A phenylalanine on a short helix of the flagellar assembly factor FliW lies amid a patch of nonpolar side chains, and a 76-residue minibinder lays its third helix across it. FliW is the target throughout. All structures and binding outcomes here are a model's predictions, and none has been measured in an experiment.

Target sequence: MIIHTKFEETIEVDEKDIIHFEQGLPGFEDEKNFVLIPMEGTPFSTLQSVSTRELAFFTTNPFLFFKEYDFEIIKSVQEYLRIKDVSDVMIQVILTIHEPLEKSTANLQAPLVINYKENLAKQVVLLDTTYGTRHELNESNLMGQEG

Starting binder: SKFRFSNKQLVSAGGGMSLKQIIEKLKGQLQGNIDLYEYLVAKGDLKDKPMIKMLEGVIYFIRRAIKHVEEELRSQ

Structure prediction before any mutation:
């Protein structure tokens, strides 16, 4: 199928690659279908709404940048996403891109938890954590931001 | 019970790639961005300055990611 993206191009997407966010995203609860589009040549991606061209988020794998990033998900979320093993899971975090790029930040409080085998996902807001929504990508030590 | 997601488990499991495969992909990305960066700098077109700045940031982050994943590989 062909979808319209925020950043100009239409792309052809296999229906099997559509990621279903049954509950949408916080603030966008009616947006249920997204595609994760790699930015070629970089470790970054965009999460593009299938339905709404203007709705896209920059993302990355946080474990490439934040050595101490660590969280748990509860059993109900595991069952909701049909996760059977940690190897079923891809983690992405939403970025806020700044100028210069080195000042860009990641939302570590609310990871996107993706079962890439089932193409089911949820943005999980971590409770009882000191992680914030604006951690700079150029900082690997999270202790100062915890508190 | 809970699944725990941390650097040791999720870098290797992110999208089905091993740590070695992630490192190899990142190194290819690094070289491609360095090549483009050097080309644009040598060309000297002032219109390319925003792209050059972006490439510096991308190269910086890819180098950090490579170092980090290599350290994780050695700790396993």

That phenylalanine is target F65, flanked by F44, F63, L64, L101 and L137. The binder's strand pairs with the backbone of target F71 and I73, its first helix rests on target F63, and its second helix meets the target loop at G41 and T42. Each trial makes one swap in the parent, the best design so far, and is compared with it.

Trial 1 is H68->T in the binder's third helix, where histidine lies against target L64 and K67 and hydrogen bonds to the backbone of F63. The swap is predicted to strengthen binding and is carried forward. Threonine keeps the L64 contact and moves the hydrogen bond to that residue's backbone, while binder R64 gains a bond to the backbone of target F65. A compact polar side chain probably lets the two helices fit together more closely.

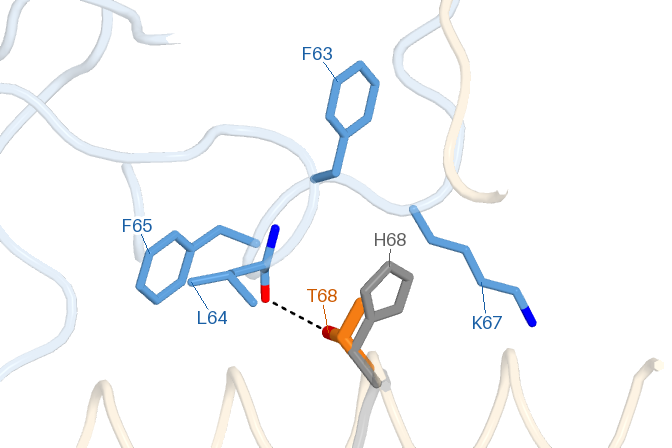
H68->T beside target F63, L64, F65 and K67, with the old side chain in gray, the new one in orange and target residues in blue. Here and below, any dashes link polar atoms that lie close in one sampled model; some don't hold up in repeat predictions, and the text doesn't count them.

Trial 2 makes A65->M, one turn earlier, where the binder's alanine rests on target F65. By the model, this variant is far less likely to bind, and the parent stays. The binder cannot be placed reliably, so there are no new contacts to read. The likely cause is that a space suited to a methyl group cannot take a long side chain.

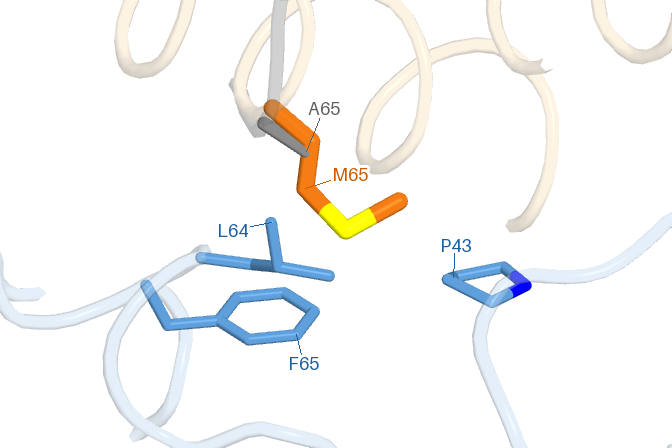
A65->M with target P43, L64 and F65.

Trial 3, E72->G, changes a glutamate near the end of the binder's third helix that has no lasting contact with the target. The swap is computed to be unfavorable and is dropped. Glycine makes no stable contact either, so the interface does not explain the result. Its flexibility may destabilize the helix.

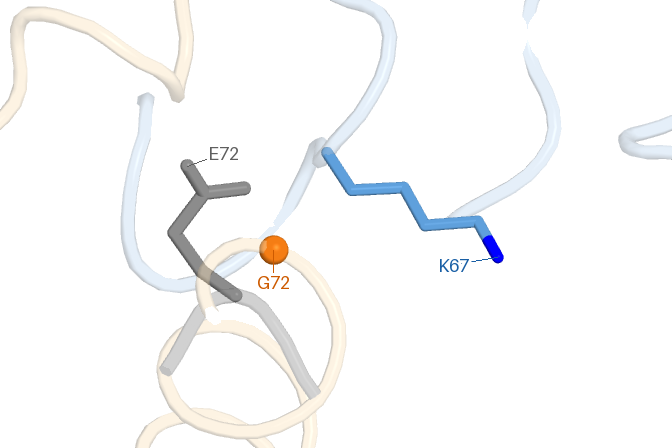
Binder E72->G near target K67.

In trial 4, R4->D replaces an arginine on the binder's strand that forms salt bridges with target D70 and E72. Predicted binding weakens, so arginine stays. Aspartate loses the bridges and only grazes target D70 and V86. A negative charge is probably repelled by the acidic edge that attracts arginine.

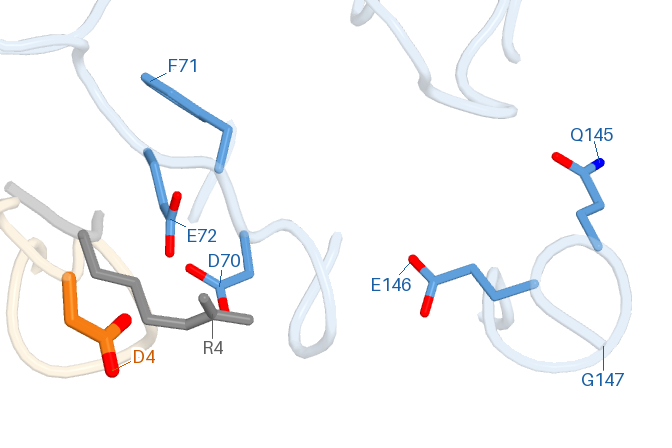
R4->D alongside target D70, F71 and E72.

Trial 5 is Q29->R in the binder's second helix. Glutamine sits against target G41 and T42 and hydrogen bonds to the T42 backbone. The swap is computed to be strongly unfavorable, and the parent is kept. No trustworthy bound arrangement emerges. Arginine may be too long to reproduce the amide's close fit to this loop.

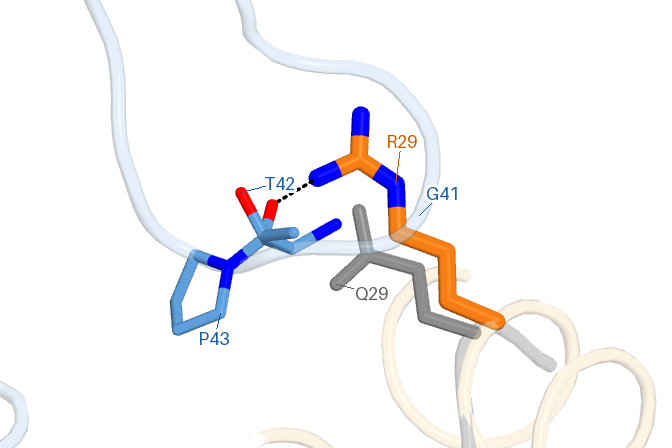
Q29->R at target G41, T42 and P43.

Trial 6 tries V58->L in the binder's third helix, where valine touches target T42. Predicted binding is essentially unchanged, and valine is retained. Leucine keeps T42 and also reaches target F44. There seems to be room for a slightly larger nonpolar group, but little reward for it.

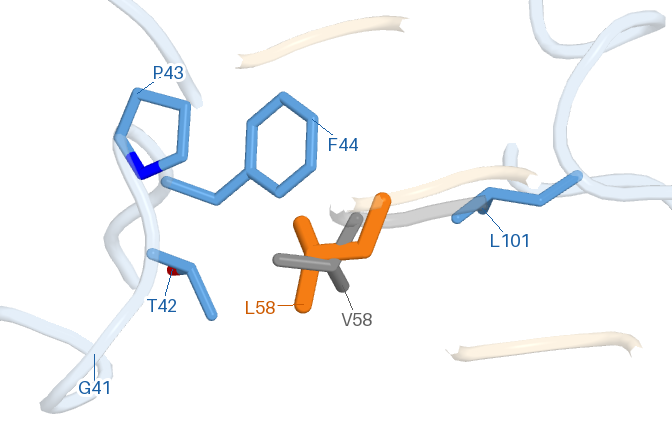
V58->L among target T42, P43, F44 and L101.

Trial 7, A13->H, falls in a binder loop where alanine brushes target N61, V89 and M90. The model finds the variant about as likely to bind as the parent, which stays. Histidine hydrogen bonds to target N61 and lies against it, M90 and I91, and binder R64 settles onto target F65. However, binder Q29 loses its bond to the target T42 backbone, so gains and losses may cancel.

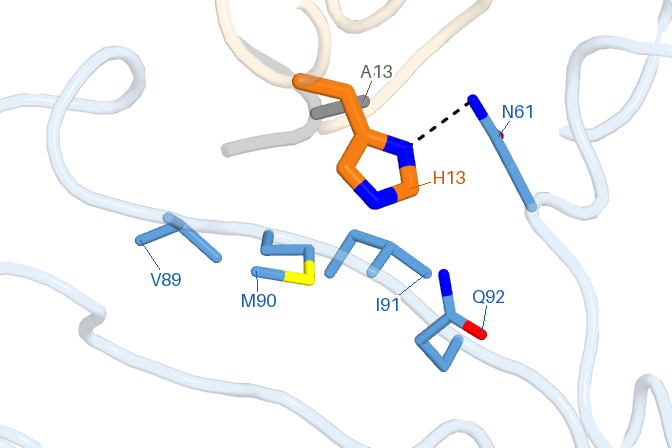
A13->H with target N61, V89, M90 and I91.

Trial 8 makes F5->W on the binder's strand. Phenylalanine nestles among target F71, I73, V86, V89 and I91, while its backbone hydrogen bonds to that of F71. The swap is predicted to weaken binding and is not kept. Tryptophan holds only I73 and V89, and the backbone bond is gone, although binder L10 and V11 pick up target I91 and F63, respectively. The larger ring probably fits the pocket poorly and pulls the strand from its partner.

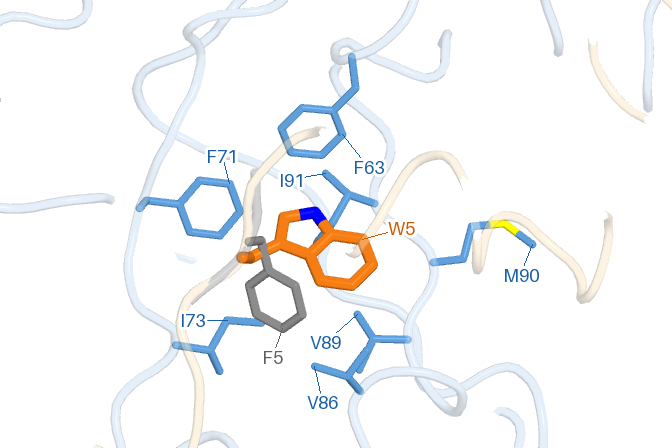
F5->W among target F71, I73, V86, V89 and I91.

Trial 9 is F61->L, in the middle of the binder's third helix, where the ring contacts target F44, F65, L101, E102, L137 and N138. By the model, this variant is more likely to bind, and it becomes the parent. Leucine keeps all those partners except N138, and binder V58 shifts from target T42 to L101. A smaller, more adaptable nonpolar side chain may fill this hollow with less strain.

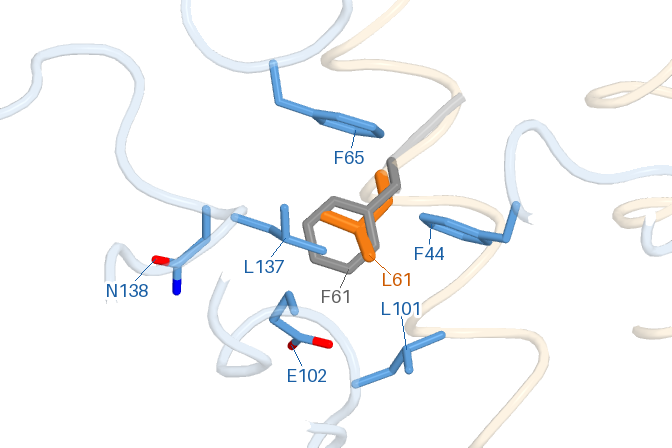
F61->L surrounded by target F44, F65, L101, E102 and L137.

In trial 10, M54->S replaces a methionine early in the binder's third helix that only skims target L101. The change is computed to be unfavorable, and methionine stays. Serine skims L101 too, so the contacts offer no explanation. Methionine may support the binder's own fold, since it favors helices more than serine does.

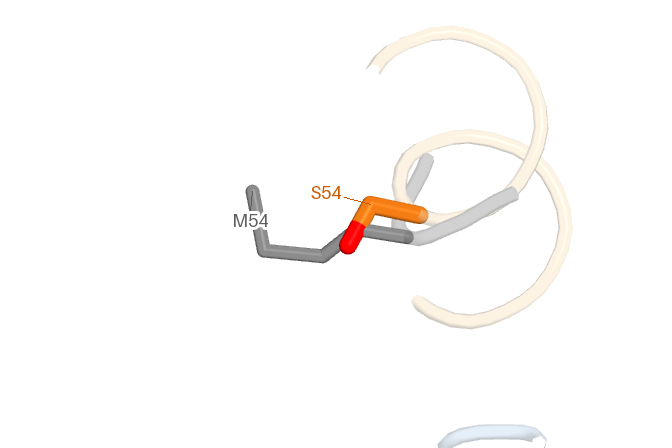
M54->S, with no target residue near enough to be drawn.

Trial 11 makes T68->F. In the parent, this threonine touches target L64 and K67 and hydrogen bonds to the L64 backbone. Binding is predicted to weaken, so threonine remains. Phenylalanine gives up those contacts for target F65, which binder A65 no longer touches. With both histidine and phenylalanine behind threonine, the position appears to prefer a small hydrogen-bonding group to a ring.

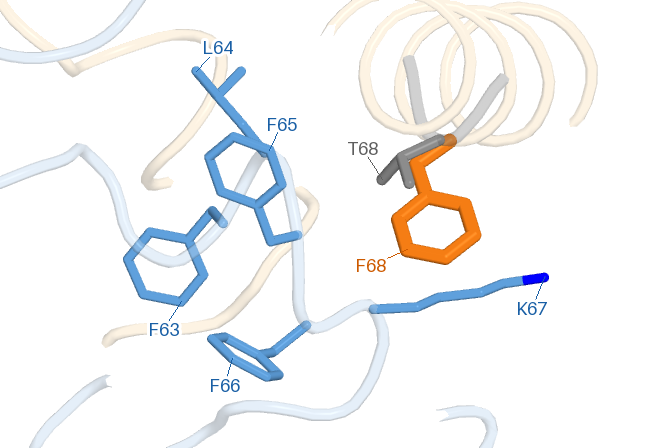
T68->F beside target L64, F65 and K67.

Trial 12, K53->R, alters a lysine in the binder's third helix that lightly touches target E99. The swap is computed to be neutral and is left out. Arginine forms a salt bridge with E99, and binder S12 gains a hydrogen bond to the target V86 backbone. A charge pair at the rim may add little because water competes for both partners.

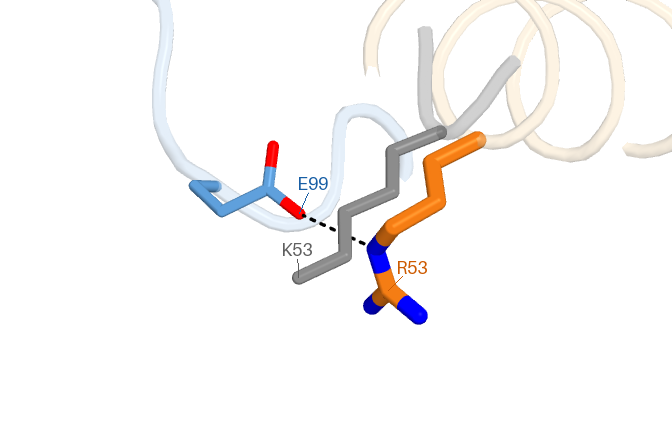
K53->R with target E99.

Trial 13 is N7->I in the binder's first helix, where asparagine leans on target K67 and hydrogen bonds to its backbone. The swap is predicted to strengthen binding greatly, giving a new parent. Isoleucine loses that bond but keeps the K67 contact and adds target F63. Binder Q9 now bonds to the backbones of target V86 and V89, while binder S6 leaves target D70. Covering the F63 ring with a nonpolar group probably seats the helix in a way that also suits Q9.

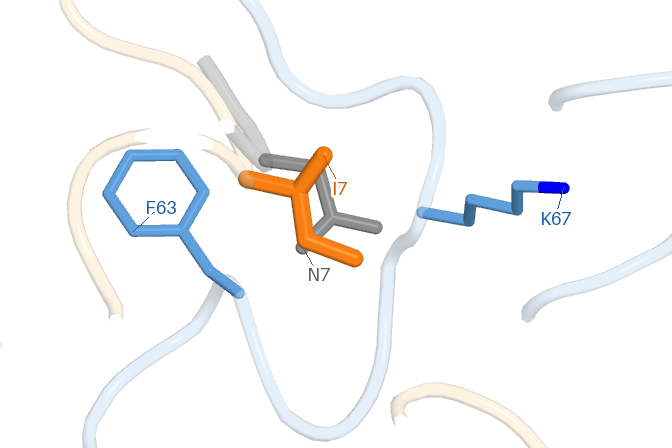
N7->I next to target F63 and K67.

Trial 14 tries R64->L in the binder's third helix. Arginine here rests on target N138 and hydrogen bonds to S140. The modelled likelihood of binding hardly moves, and the parent stands. Leucine touches target N138 and N141 without the hydrogen bond, suggesting that neither the bond nor the charge is essential.

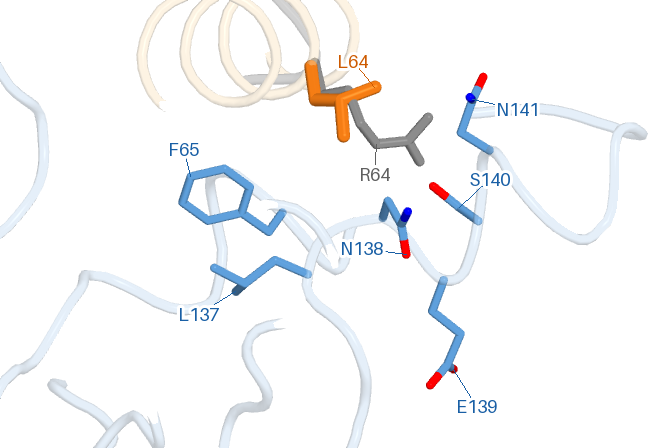
R64->L near target N138, S140 and N141.

In trial 15, G57->I adds a side chain where the binder's third helix passes lightly over target L101 and E102. The variant is less likely to bind, by the model, and glycine is kept. Isoleucine presses on target I97 and L101, and binder S6, L26 and M54 gain contacts with target D70, P43 and M39, respectively. Meanwhile, binder Q9 loses its bonds to target V86 and V89, and binder G14 loses its bond to target Y116. The added bulk seems to shift the whole binder, at the cost of distant hydrogen bonds.

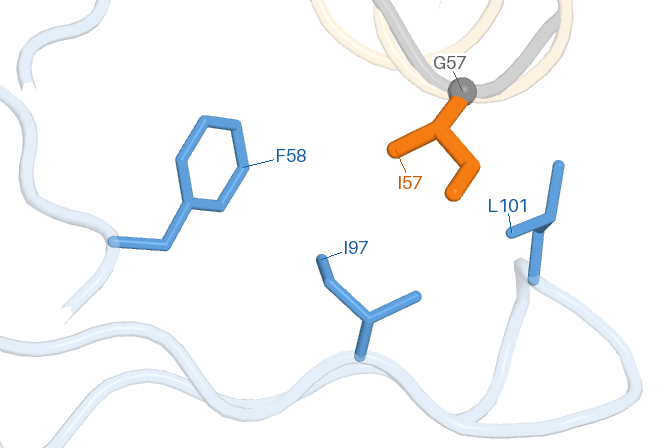
G57->I with target F58, I97 and L101, the old binder overlaid on the new pose.

Trial 16 makes V69->S in the binder's third helix, where valine has only a glancing contact with target L64. Predicted binding weakens sharply, and the swap is discarded. Serine's contact with L64 is just as slight, but the first helix rearranges. Binder I7 and Q9 leave target F63, and Q9 loses its bond to target V86. Binder S6, S12 and A13 instead reach target D70, V86 and F63, respectively. Valine may brace the binder's own core and so hold the first helix in place.

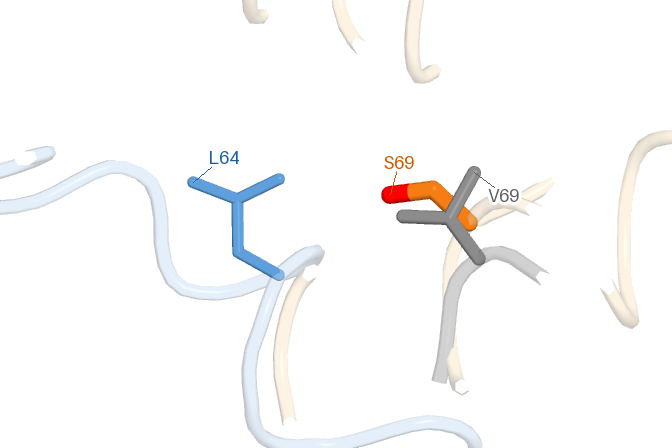
V69->S near target L64.

Trial 17, S12->Q, replaces a serine in the binder's first helix that just brushes target V86 and S87. The model predicts no appreciable change in binding, so serine stays. Glutamine rests more fully on V86, but a polar side chain probably gains little from that nonpolar surface.

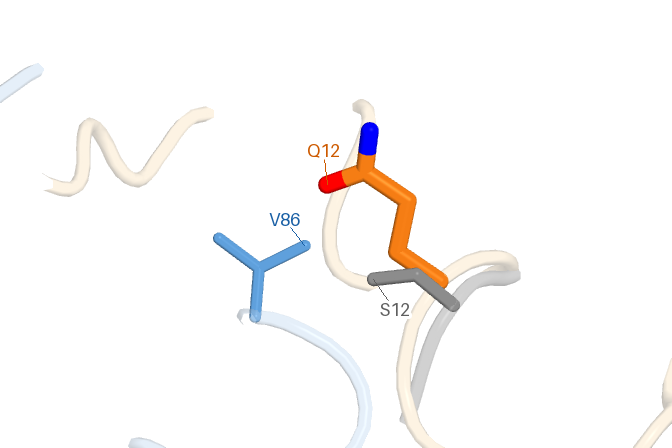
S12->Q with target V86.

The best design overall is the parent from trial 13, carrying H68->T, F61->L and N7->I. By the model, it is far more likely to bind than the start, and its interface is predicted with confidence.

Final binder: SKFRFSIKQLVSAGGGMSLKQIIEKLKGQLQGNIDLYEYLVAKGDLKDKPMIKMLEGVIYLIRRAIKTVEEELRSQ

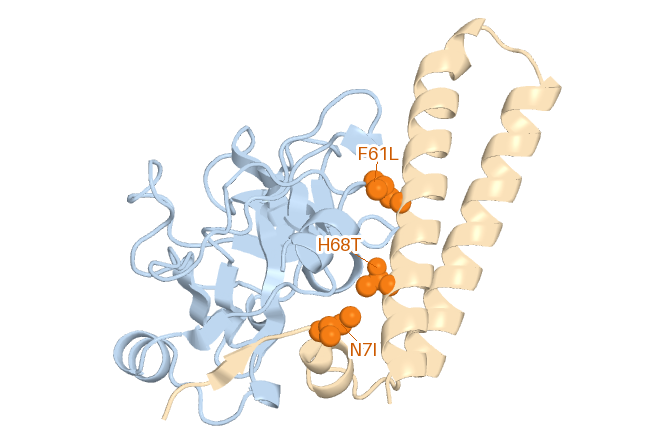
The whole final complex, with the target in pale blue, the binder in pale orange and side chains that differ from the start as orange spheres.

Against FliW, the predictions favor a binder strand paired with target F71 and I73. Binder F3 and F5 anchor it, with phenylalanine preferred to tryptophan at position 5, and a positive R4 faces target D70 and E72. In the binder's first helix, they favor a nonpolar I7 on target F63, with Q9 bonding to the target backbone. In the second, they favor the neutral amide of Q29 against target G41 and T42.

Along the binder's third helix, the predictions reward fit over size: leucine at 61 in the hollow lined by target F44, F65, L101 and L137, very small residues at 57 and 65, and a compact hydrogen-bonding threonine at 68. They disfavor added bulk at 57, 65 or 68, an acid at 4 and arginine at 29. They also favor keeping binder M54, E72 and V69 over the serine or glycine tried there, probably for the sake of the fold. New contacts from binder positions 12, 13, 53, 58 and 64 are tolerated but bring no clear predicted gain.